# Substitutions in a minibinder against a Paenibacillus C40 family peptidase

The starting design is a 63-residue minibinder that rests its first helix, two strands and several loops against a loop-rich face of a C40 family peptidase from Paenibacillus. All structures and binding outcomes here are computational predictions, not measurements.

Target sequence: MKNISLLKQIVKVSTCSAIVWSAITFGAANDNVQAATPASIDLIESSKEYIGTPYLYGAQPGSTSAFDCSSFTQYMFKRFNIWLPRTSAAQASMGKKVEKNALSTGDLVFYKTNGKSISHVAIYAGNNQIIHSASSKGVSIANMNSTYWKNKYVTARRVIK

Starting binder: EVEFIEANLPDDNEAWVAQLRALAKDKKKLRVRDKDTGSTYTYENGKWYEVDPDDPDEEYQII

Predicted structure:
Amino acid sequence: MKNISLLKQIVKVSTCSAIVWSAITFGAANDNVQAATPASIDLIESSKEYIGTPYLYGAQPGSTSAFDCSSFTQYMFKRFNIWLPRTSAAQASMGKKVEKNALSTGDLVFYKTNGKSISHVAIYAGNNQIIHSASSKGVSIANMNSTYWKNKYVTARRVIK
Amino acid sequence: EVEFIEANLPDDNEAWVAQLRALAKDKKKLRVRDKDTGSTYTYENGKWYEVDPDDPDEEYQII
Repeated sequence: MKNISLLKQIVKVSTCSAIVWSAITFGAANDNVQAATPASIDLIESSKEYIGTPYLYGAQPGSTSAFDCSSFTQYMFKRFNIWLPRTSAAQASMGKKVEKNALSTGDLVFYKTNGKSISHVAIYAGNNQIIHSASSKGVSIANMNSTYWKNKYVTARRVIK
Repeated sequence: EVEFIEANLPDDNEAWVAQLRALAKDKKKLRVRDKDTGSTYTYENGKWYEVDPDDPDEEYQII
């Protein structure tokens, strides 16, 4: 009975692990994709508590009544003793560069919403989702694979462990 | 029908925002094409939008 149960578990794990092992085997080139850490999970959960907060361009740092894109990241990361500069452009020089295929929860993602220069920053929330303070929706989640966000993507940075 | 302007918008984002706001002063609706990028932005009711070029029914508020 117990040995049969272990064999069934091994077979089920092998079936699910074939998918995981295929991702890991292909991900030998993608082992740079880091698993979410406790801090990065807490960051995203804390960020979701602010969904619906209005957007204000030039919002005062530290304010929670409204955020712009970079004051939102400043506020969220400050709780983890990570002090980001005020603007999205300056934040794009922080931490380590991350390739798009290696994004992990909590990575900063930078966009050229003006079509010309880094003008927007978001936090990667896993599963091709970003959480950000966006001018139309305030703090919200977006699909980074939509045509709009895909065409605006510039770079990513990792600042949280 | 909406007023239409073509302009060379600044590369600096702060100046870019300031120029769009200046162009919309005292207007209810406006469309601006950035001659440098070809992107078109629409002003209405105090807000600026970019329409998704692959889906004209989708709009993204940009400032």

Binder Asp11, Asp34 and Asp36 form salt bridges with target Lys116, while binder Asn13, Trp16 and Tyr41 gather around target Asn114. The binder's C-terminal region reaches target Ser135, Ser136 and the helix carrying Tyr148. Every substitution is in the binder, and each mutant is built on and compared with the best design so far, called the reference.

## Arg21Gly/Tyr60Phe/Ile62Glu

Helical Arg21 grazes target Tyr57. In the tail, Tyr60 rests against target Tyr148, and Ile62 brushes target Ser135 and Tyr148. Predicted affinity is essentially unchanged, so the starting design remains the reference.

Gly21 makes no lasting contact, Phe60 and Glu62 only skim the surface, and binder Asp54 leaves target Thr147. These contacts may contribute little, or opposing effects may cancel.

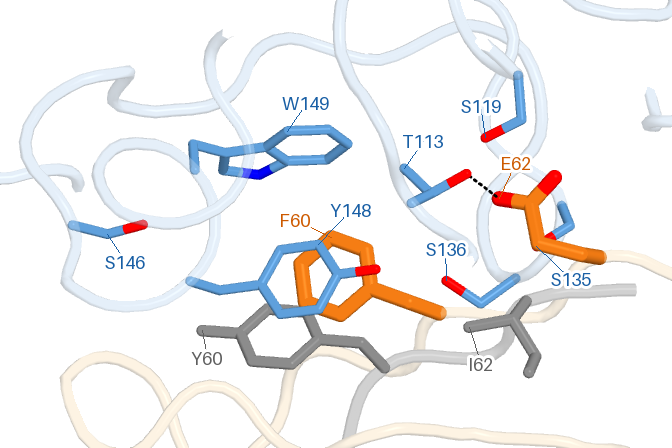
Tyr60Phe/Ile62Glu, with old side chains gray and new ones orange, near target Ser135 and Tyr148 in blue. The close-ups each come from a single predicted structure, whose polar contacts are dashed; the text follows the consensus of the predictions, so the two can differ.

## Asp57Thr/Gln61Ser/Ile62Val

Binder loop residue Asp57 has no regular partner. Gln61 hydrogen-bonds with target Ser135 and lies against it and Ser136, while Ile62 makes only glancing contact. The predicted effect is positive, and this mutant becomes the reference.

Ser61 keeps the packing and its own backbone hydrogen bond, but drops the bond to target Ser135's backbone. Thr57 stays unengaged and Val62 remains marginal. Smaller tail residues may fit better, although the contacts show no clear gain.

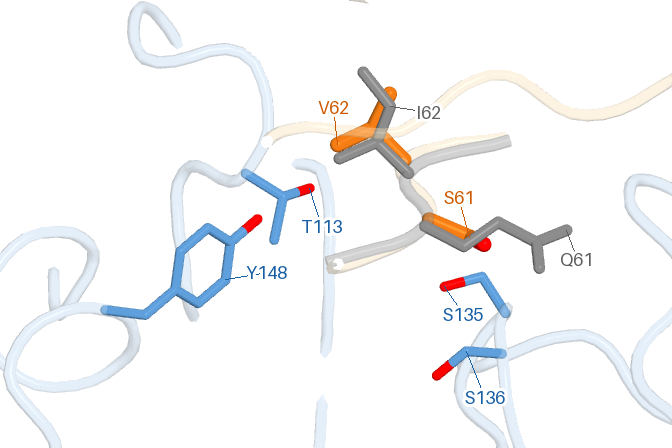
Gln61Ser/Ile62Val beside target Thr113, Ser135, Ser136 and Tyr148.

## Glu14Met/Asp34Pro/Asp54Asn

Helical Glu14 lightly touches target Tyr57 and Thr87, strand residue Asp34 pairs with target Lys116, and loop residue Asp54 meets target Thr147. The combination is expected to reduce affinity sharply and is discarded.

No reliable bound arrangement emerges. Proline is a plausible cause, since it removes a negative charge and a strand's backbone NH, but its effect is not isolated.

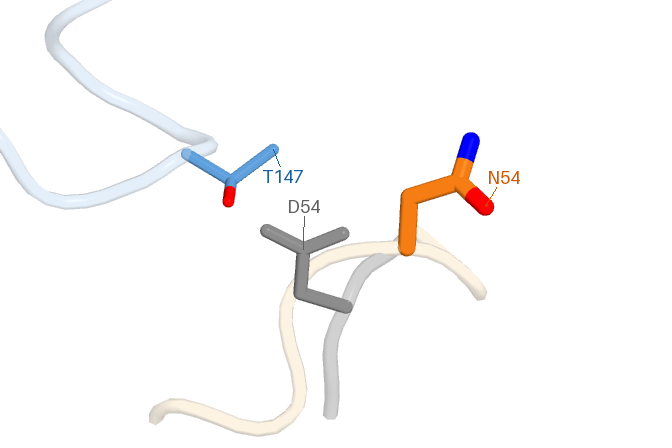
Asp54Asn next to target Thr147.

## Trp16Phe/Ser61Arg

Trp16, in the first helix, leans on target Asn114, and Ser61 lies along target Ser135 and Ser136. The predicted effect is strongly negative, leaving the reference in place.

The binder's placement becomes uncertain. Phenylalanine offers less packing surface than tryptophan, and arginine may crowd the tail's site.

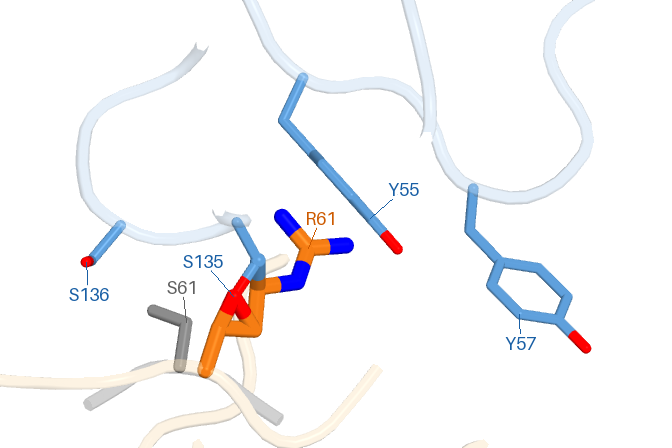
Ser61Arg with target Tyr55, Tyr57, Ser135 and Ser136.

## Arg31Lys/Ser39Tyr/Glu50Ala

Strand residues Arg31 and Ser39 have no consistent target contact, while loop residue Glu50 forms a salt bridge with target Lys152. This mutant is expected to enhance affinity greatly and becomes the reference.

Tyr39 lies against target Gly115 and Lys152, hydrogen-bonding to the lysine. Ala50 meets target Tyr148, and Lys31 stays free. Binder Tyr41 shifts its hydrogen bond from the backbone of target Asn114 to that of Thr113. The new ring probably fills space beside the glycine, with alanine perhaps making room, though neither is tested alone.

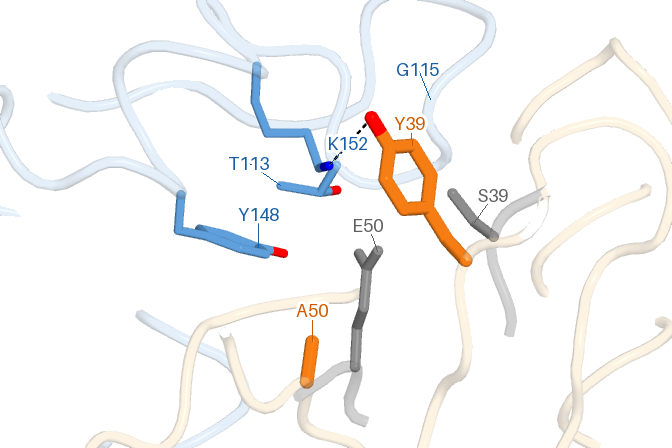
Ser39Tyr/Glu50Ala among target Thr113, Gly115, Tyr148 and Lys152.

## Asn13Ser/Ile63Phe

Helical Asn13 hydrogen-bonds to target Asn114 and touches Ser119. Terminal Ile63 rests on target Tyr57, its backbone bonding to target Tyr55 and Ser135. Predicted affinity falls steeply, and neither substitution is kept.

Ser13 bonds to the backbone of target Ile118 instead of Asn114. Phe63 retains the packing but loses the backbone bonds, and binder Tyr39 no longer presses against target Lys152. The lost polar links may explain the drop.

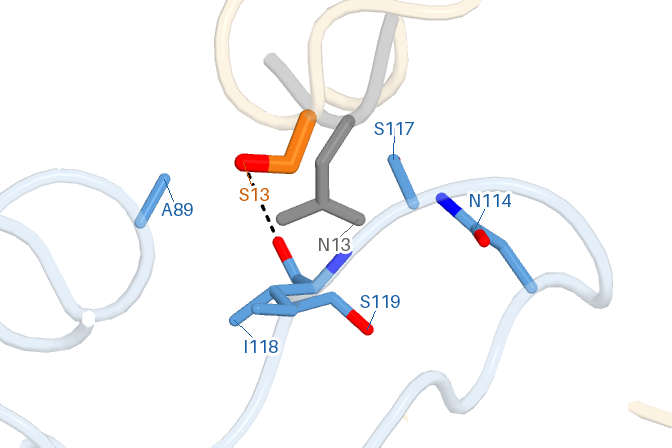
Asn13Ser near target Asn114, Ile118 and Ser119.

## Leu9Ala/Glu14Arg/Asp54Glu

The backbone of loop residue Leu9 bonds to target Lys116, Glu14 grazes target Tyr57, and Asp54 now hydrogen-bonds to target Thr147. A large reduction in affinity is expected, so the reference stands.

The modelled complex is too uncertain to interpret. Charge reversal or a less well supported loop could contribute.

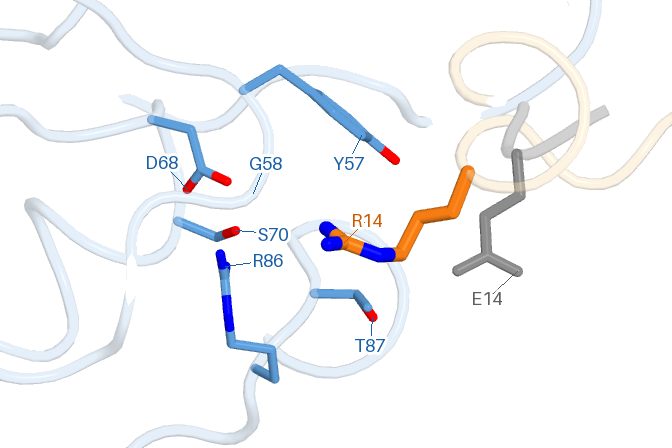
Glu14Arg near target Tyr57, Asp68, Arg86 and Thr87.

## Val51Ile/Glu58Asn

Both positions are in loops: Val51 has no stable target partner, and Glu58 forms a salt bridge with target Lys137. The pair has a strongly negative predicted effect and is dropped.

No convincing binding mode remains. Neutral asparagine cannot replace the charge pair, while the larger isoleucine might disturb the binder's own packing.

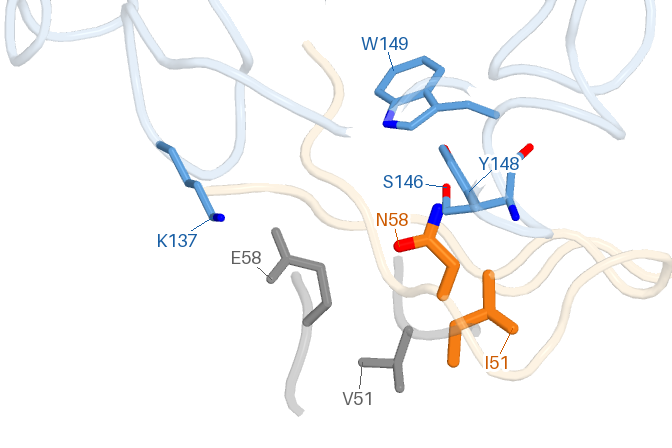
Val51Ile/Glu58Asn overlaid on the reference, with target Lys137, Tyr148 and Trp149.

## Asp11Ser/Tyr41Arg/Tyr60Trp

Loop residue Asp11 engages target Lys116 and Ser117, and strand residue Tyr41 bonds to target Thr113's backbone. Tyr60 now nestles against target Ser146, Tyr148 and Trp149. These substitutions are expected to reduce affinity severely and are not retained.

The binder has no dependable position. Removing an acid and adding arginine near a lysine-bearing target loop is probably unfavorable, and tryptophan may be too bulky.

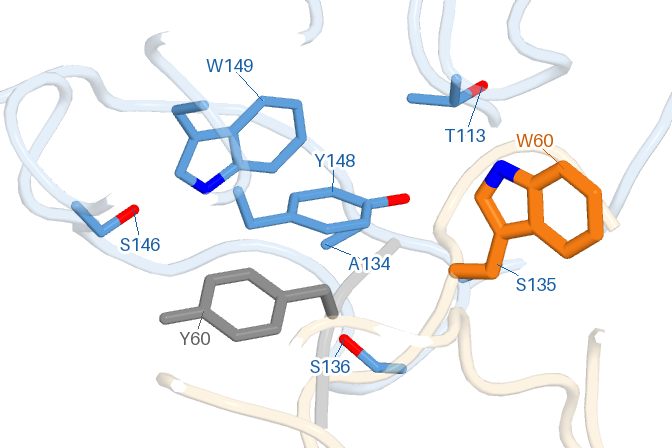
Tyr60Trp overlaid on the reference, beside target Ser146, Tyr148 and Trp149.

## Asp34Leu/Tyr39Phe

Asp34 pairs with target Lys116, and Tyr39 both touches and hydrogen-bonds to target Lys152. The predicted effect is heavily negative, and the reference is unchanged.

New contacts cannot be assigned reliably. Each substitution removes a polar group facing a lysine, which may account for the loss.

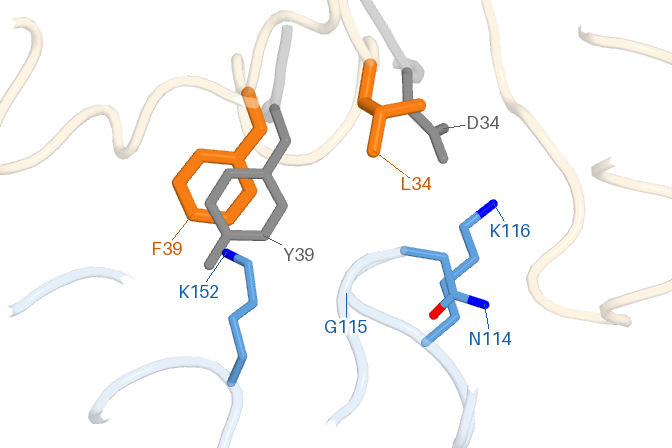
Asp34Leu/Tyr39Phe superimposed on the reference, with target Gly115, Lys116 and Lys152.

## Glu59Asp/Ser61Asn

In the tail, Glu59's backbone bonds to target Ser136. Ser61 now tucks against target Ala134 and Trp149, with hydrogen bonds to target Ser135, Ser136 and Tyr148. Expected affinity is much lower, so the mutant is set aside.

Asn61 gains hydrogen bonds to target His120 and Ser135, but both substituted residues lose their backbone bonds to target Ser136. Added side-chain contacts apparently do not compensate for a disturbed backbone fit.

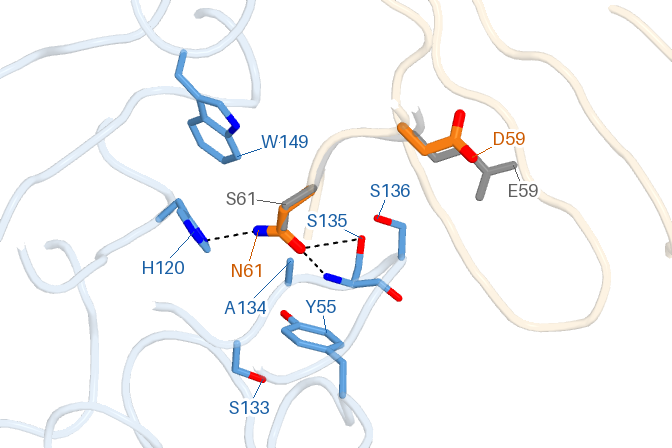
Glu59Asp/Ser61Asn among target His120, Ser135, Ser136 and Trp149.

## Leu9Tyr/Trp16Phe/Lys47Arg

Leu9 bonds through its backbone to target Lys116, Trp16 covers target Asn114, and strand residue Lys47 touches target Ser136. The predicted effect is strongly negative, and none is carried forward.

No trustworthy complex results. Trp16Phe is shared with an earlier loss, which casts suspicion on it without isolating it.

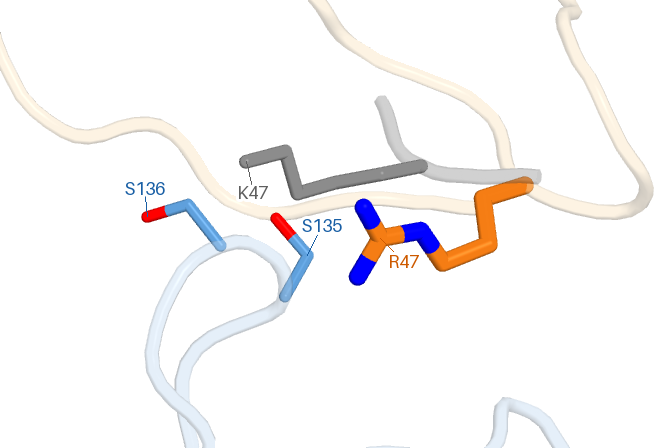
Lys47Arg beside target Ser135 and Ser136.

## Asn13Glu/Trp16Phe/Ser61Gln

Asn13 and Trp16 both contact target Asn114, while Ser61 sits against target Ala134 and Trp149. This mutant is expected to reduce affinity greatly, so the reference holds.

Its orientation on the target is unresolved. Two partners of target Asn114 change at once, and glutamine, though original at position 61, may not fit where serine now sits.

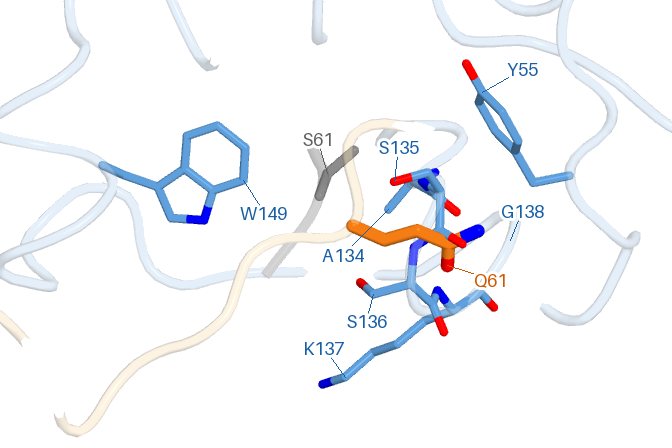
Ser61Gln overlaid on the reference, near target Ala134, Ser135 and Trp149.

## Pro10Gln/Asp34Glu

Loop residue Pro10 brushes target Lys116, the salt-bridge partner of Asp34. Computed affinity drops sharply, and both substitutions are discarded.

The binder cannot be placed with confidence despite keeping its charge. The site may need aspartate's shorter reach, or the loop may need proline's rigidity.

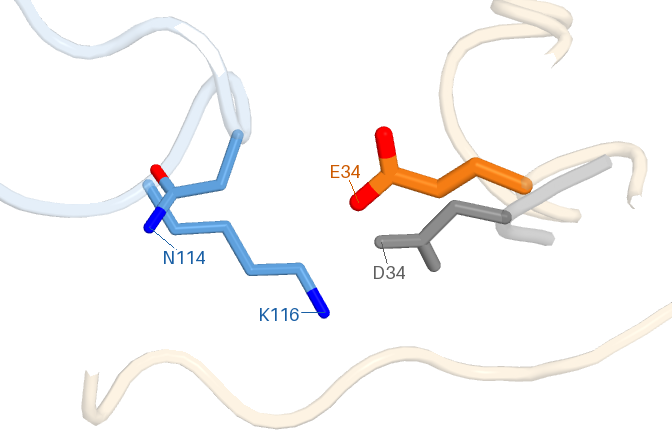
Asp34Glu superimposed on the reference, with target Asn114 and Lys116.

## Tyr39Leu/Ala50Asp/Val62Leu

Tyr39 spans target Gly115 and Lys152, Ala50 touches target Tyr148, and Val62's backbone bonds to target Thr113 and Ser135. The predicted effect is negative, and the reference stays.

Asp50 gains a hydrogen bond to target Tyr148, but Leu39 hardly reaches the surface, and binder Leu62 and Tyr41 lack the bonds to target Thr113. Losing those bonds and the aromatic packing probably outweighs the gain.

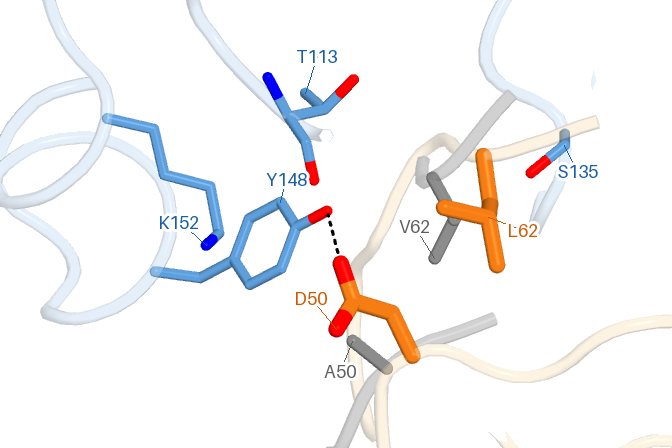
Ala50Asp/Val62Leu with target Thr113, Ser135, Tyr148 and Lys152.

## Val17Tyr/Asp54Ser

Helical Val17 rests on target Tyr57, and Asp54 touches and hydrogen-bonds to target Thr147. The pair is expected to enhance affinity and becomes the reference.

Tyr17 keeps the same partner, while Ser54 retains packing without the hydrogen bond. Binder Asn13 adds a bond to target Ile118's backbone, and binder Tyr39 and Ile63 gain packing against target Asn114 and Tyr55, respectively, though Ile63 loses its bond to target Ser135. A broader aromatic contact may seat the helix better, but either substitution could contribute.

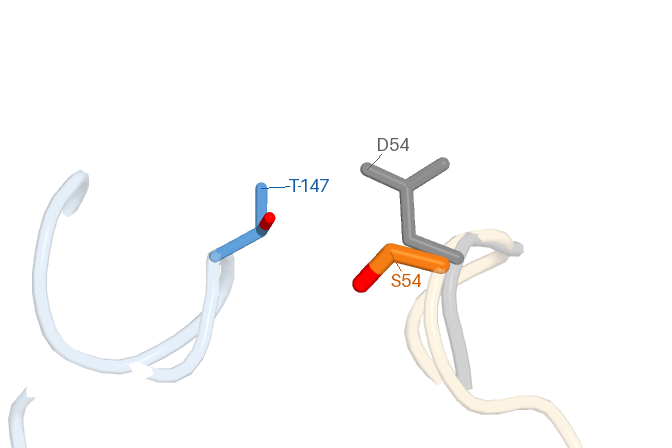
Asp54Ser beside target Thr147.

## The best design and what the target wants

The best design carries Val17Tyr/Arg31Lys/Ser39Tyr/Glu50Ala/Asp54Ser/Asp57Thr/Gln61Ser/Ile62Val. Its interface is modelled confidently, with predicted affinity far above that of the start.

Final binder: EVEFIEANLPDDNEAWYAQLRALAKDKKKLKVRDKDTGYTYTYENGKWYAVDPSDPTEEYSVI

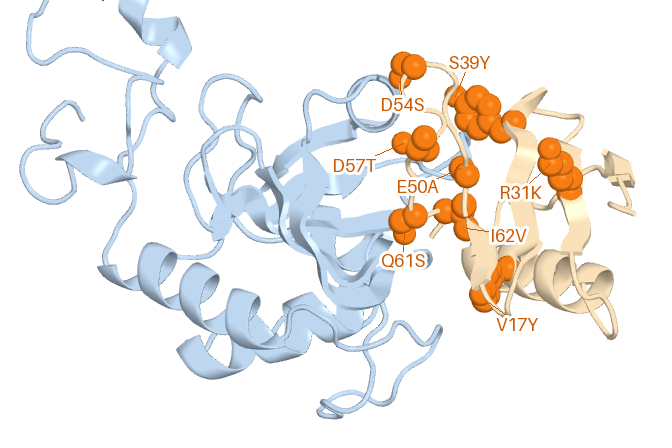
The final complex, with the target pale blue, the binder pale orange and substituted side chains as orange spheres.

The predictions favor binder aspartates at 11, 34 and 36 around target Lys116, plus Glu58 opposite target Lys137. They favor binder Asn13, Trp16, Tyr39 and Tyr41 along target Thr113 to Gly115, and binder tyrosines at 17 and 60 against target Tyr57 and the Tyr148 region. Small residues appear to suit binder positions 50 and 61, with the tail's backbone bonding to target Ser135 and Ser136.

They disfavor removing the lysines' polar partners, shrinking the aromatics at binder positions 16 and 39, or enlarging binder Ser61. Because every mutant combines substitutions, these preferences for individual positions remain inferences.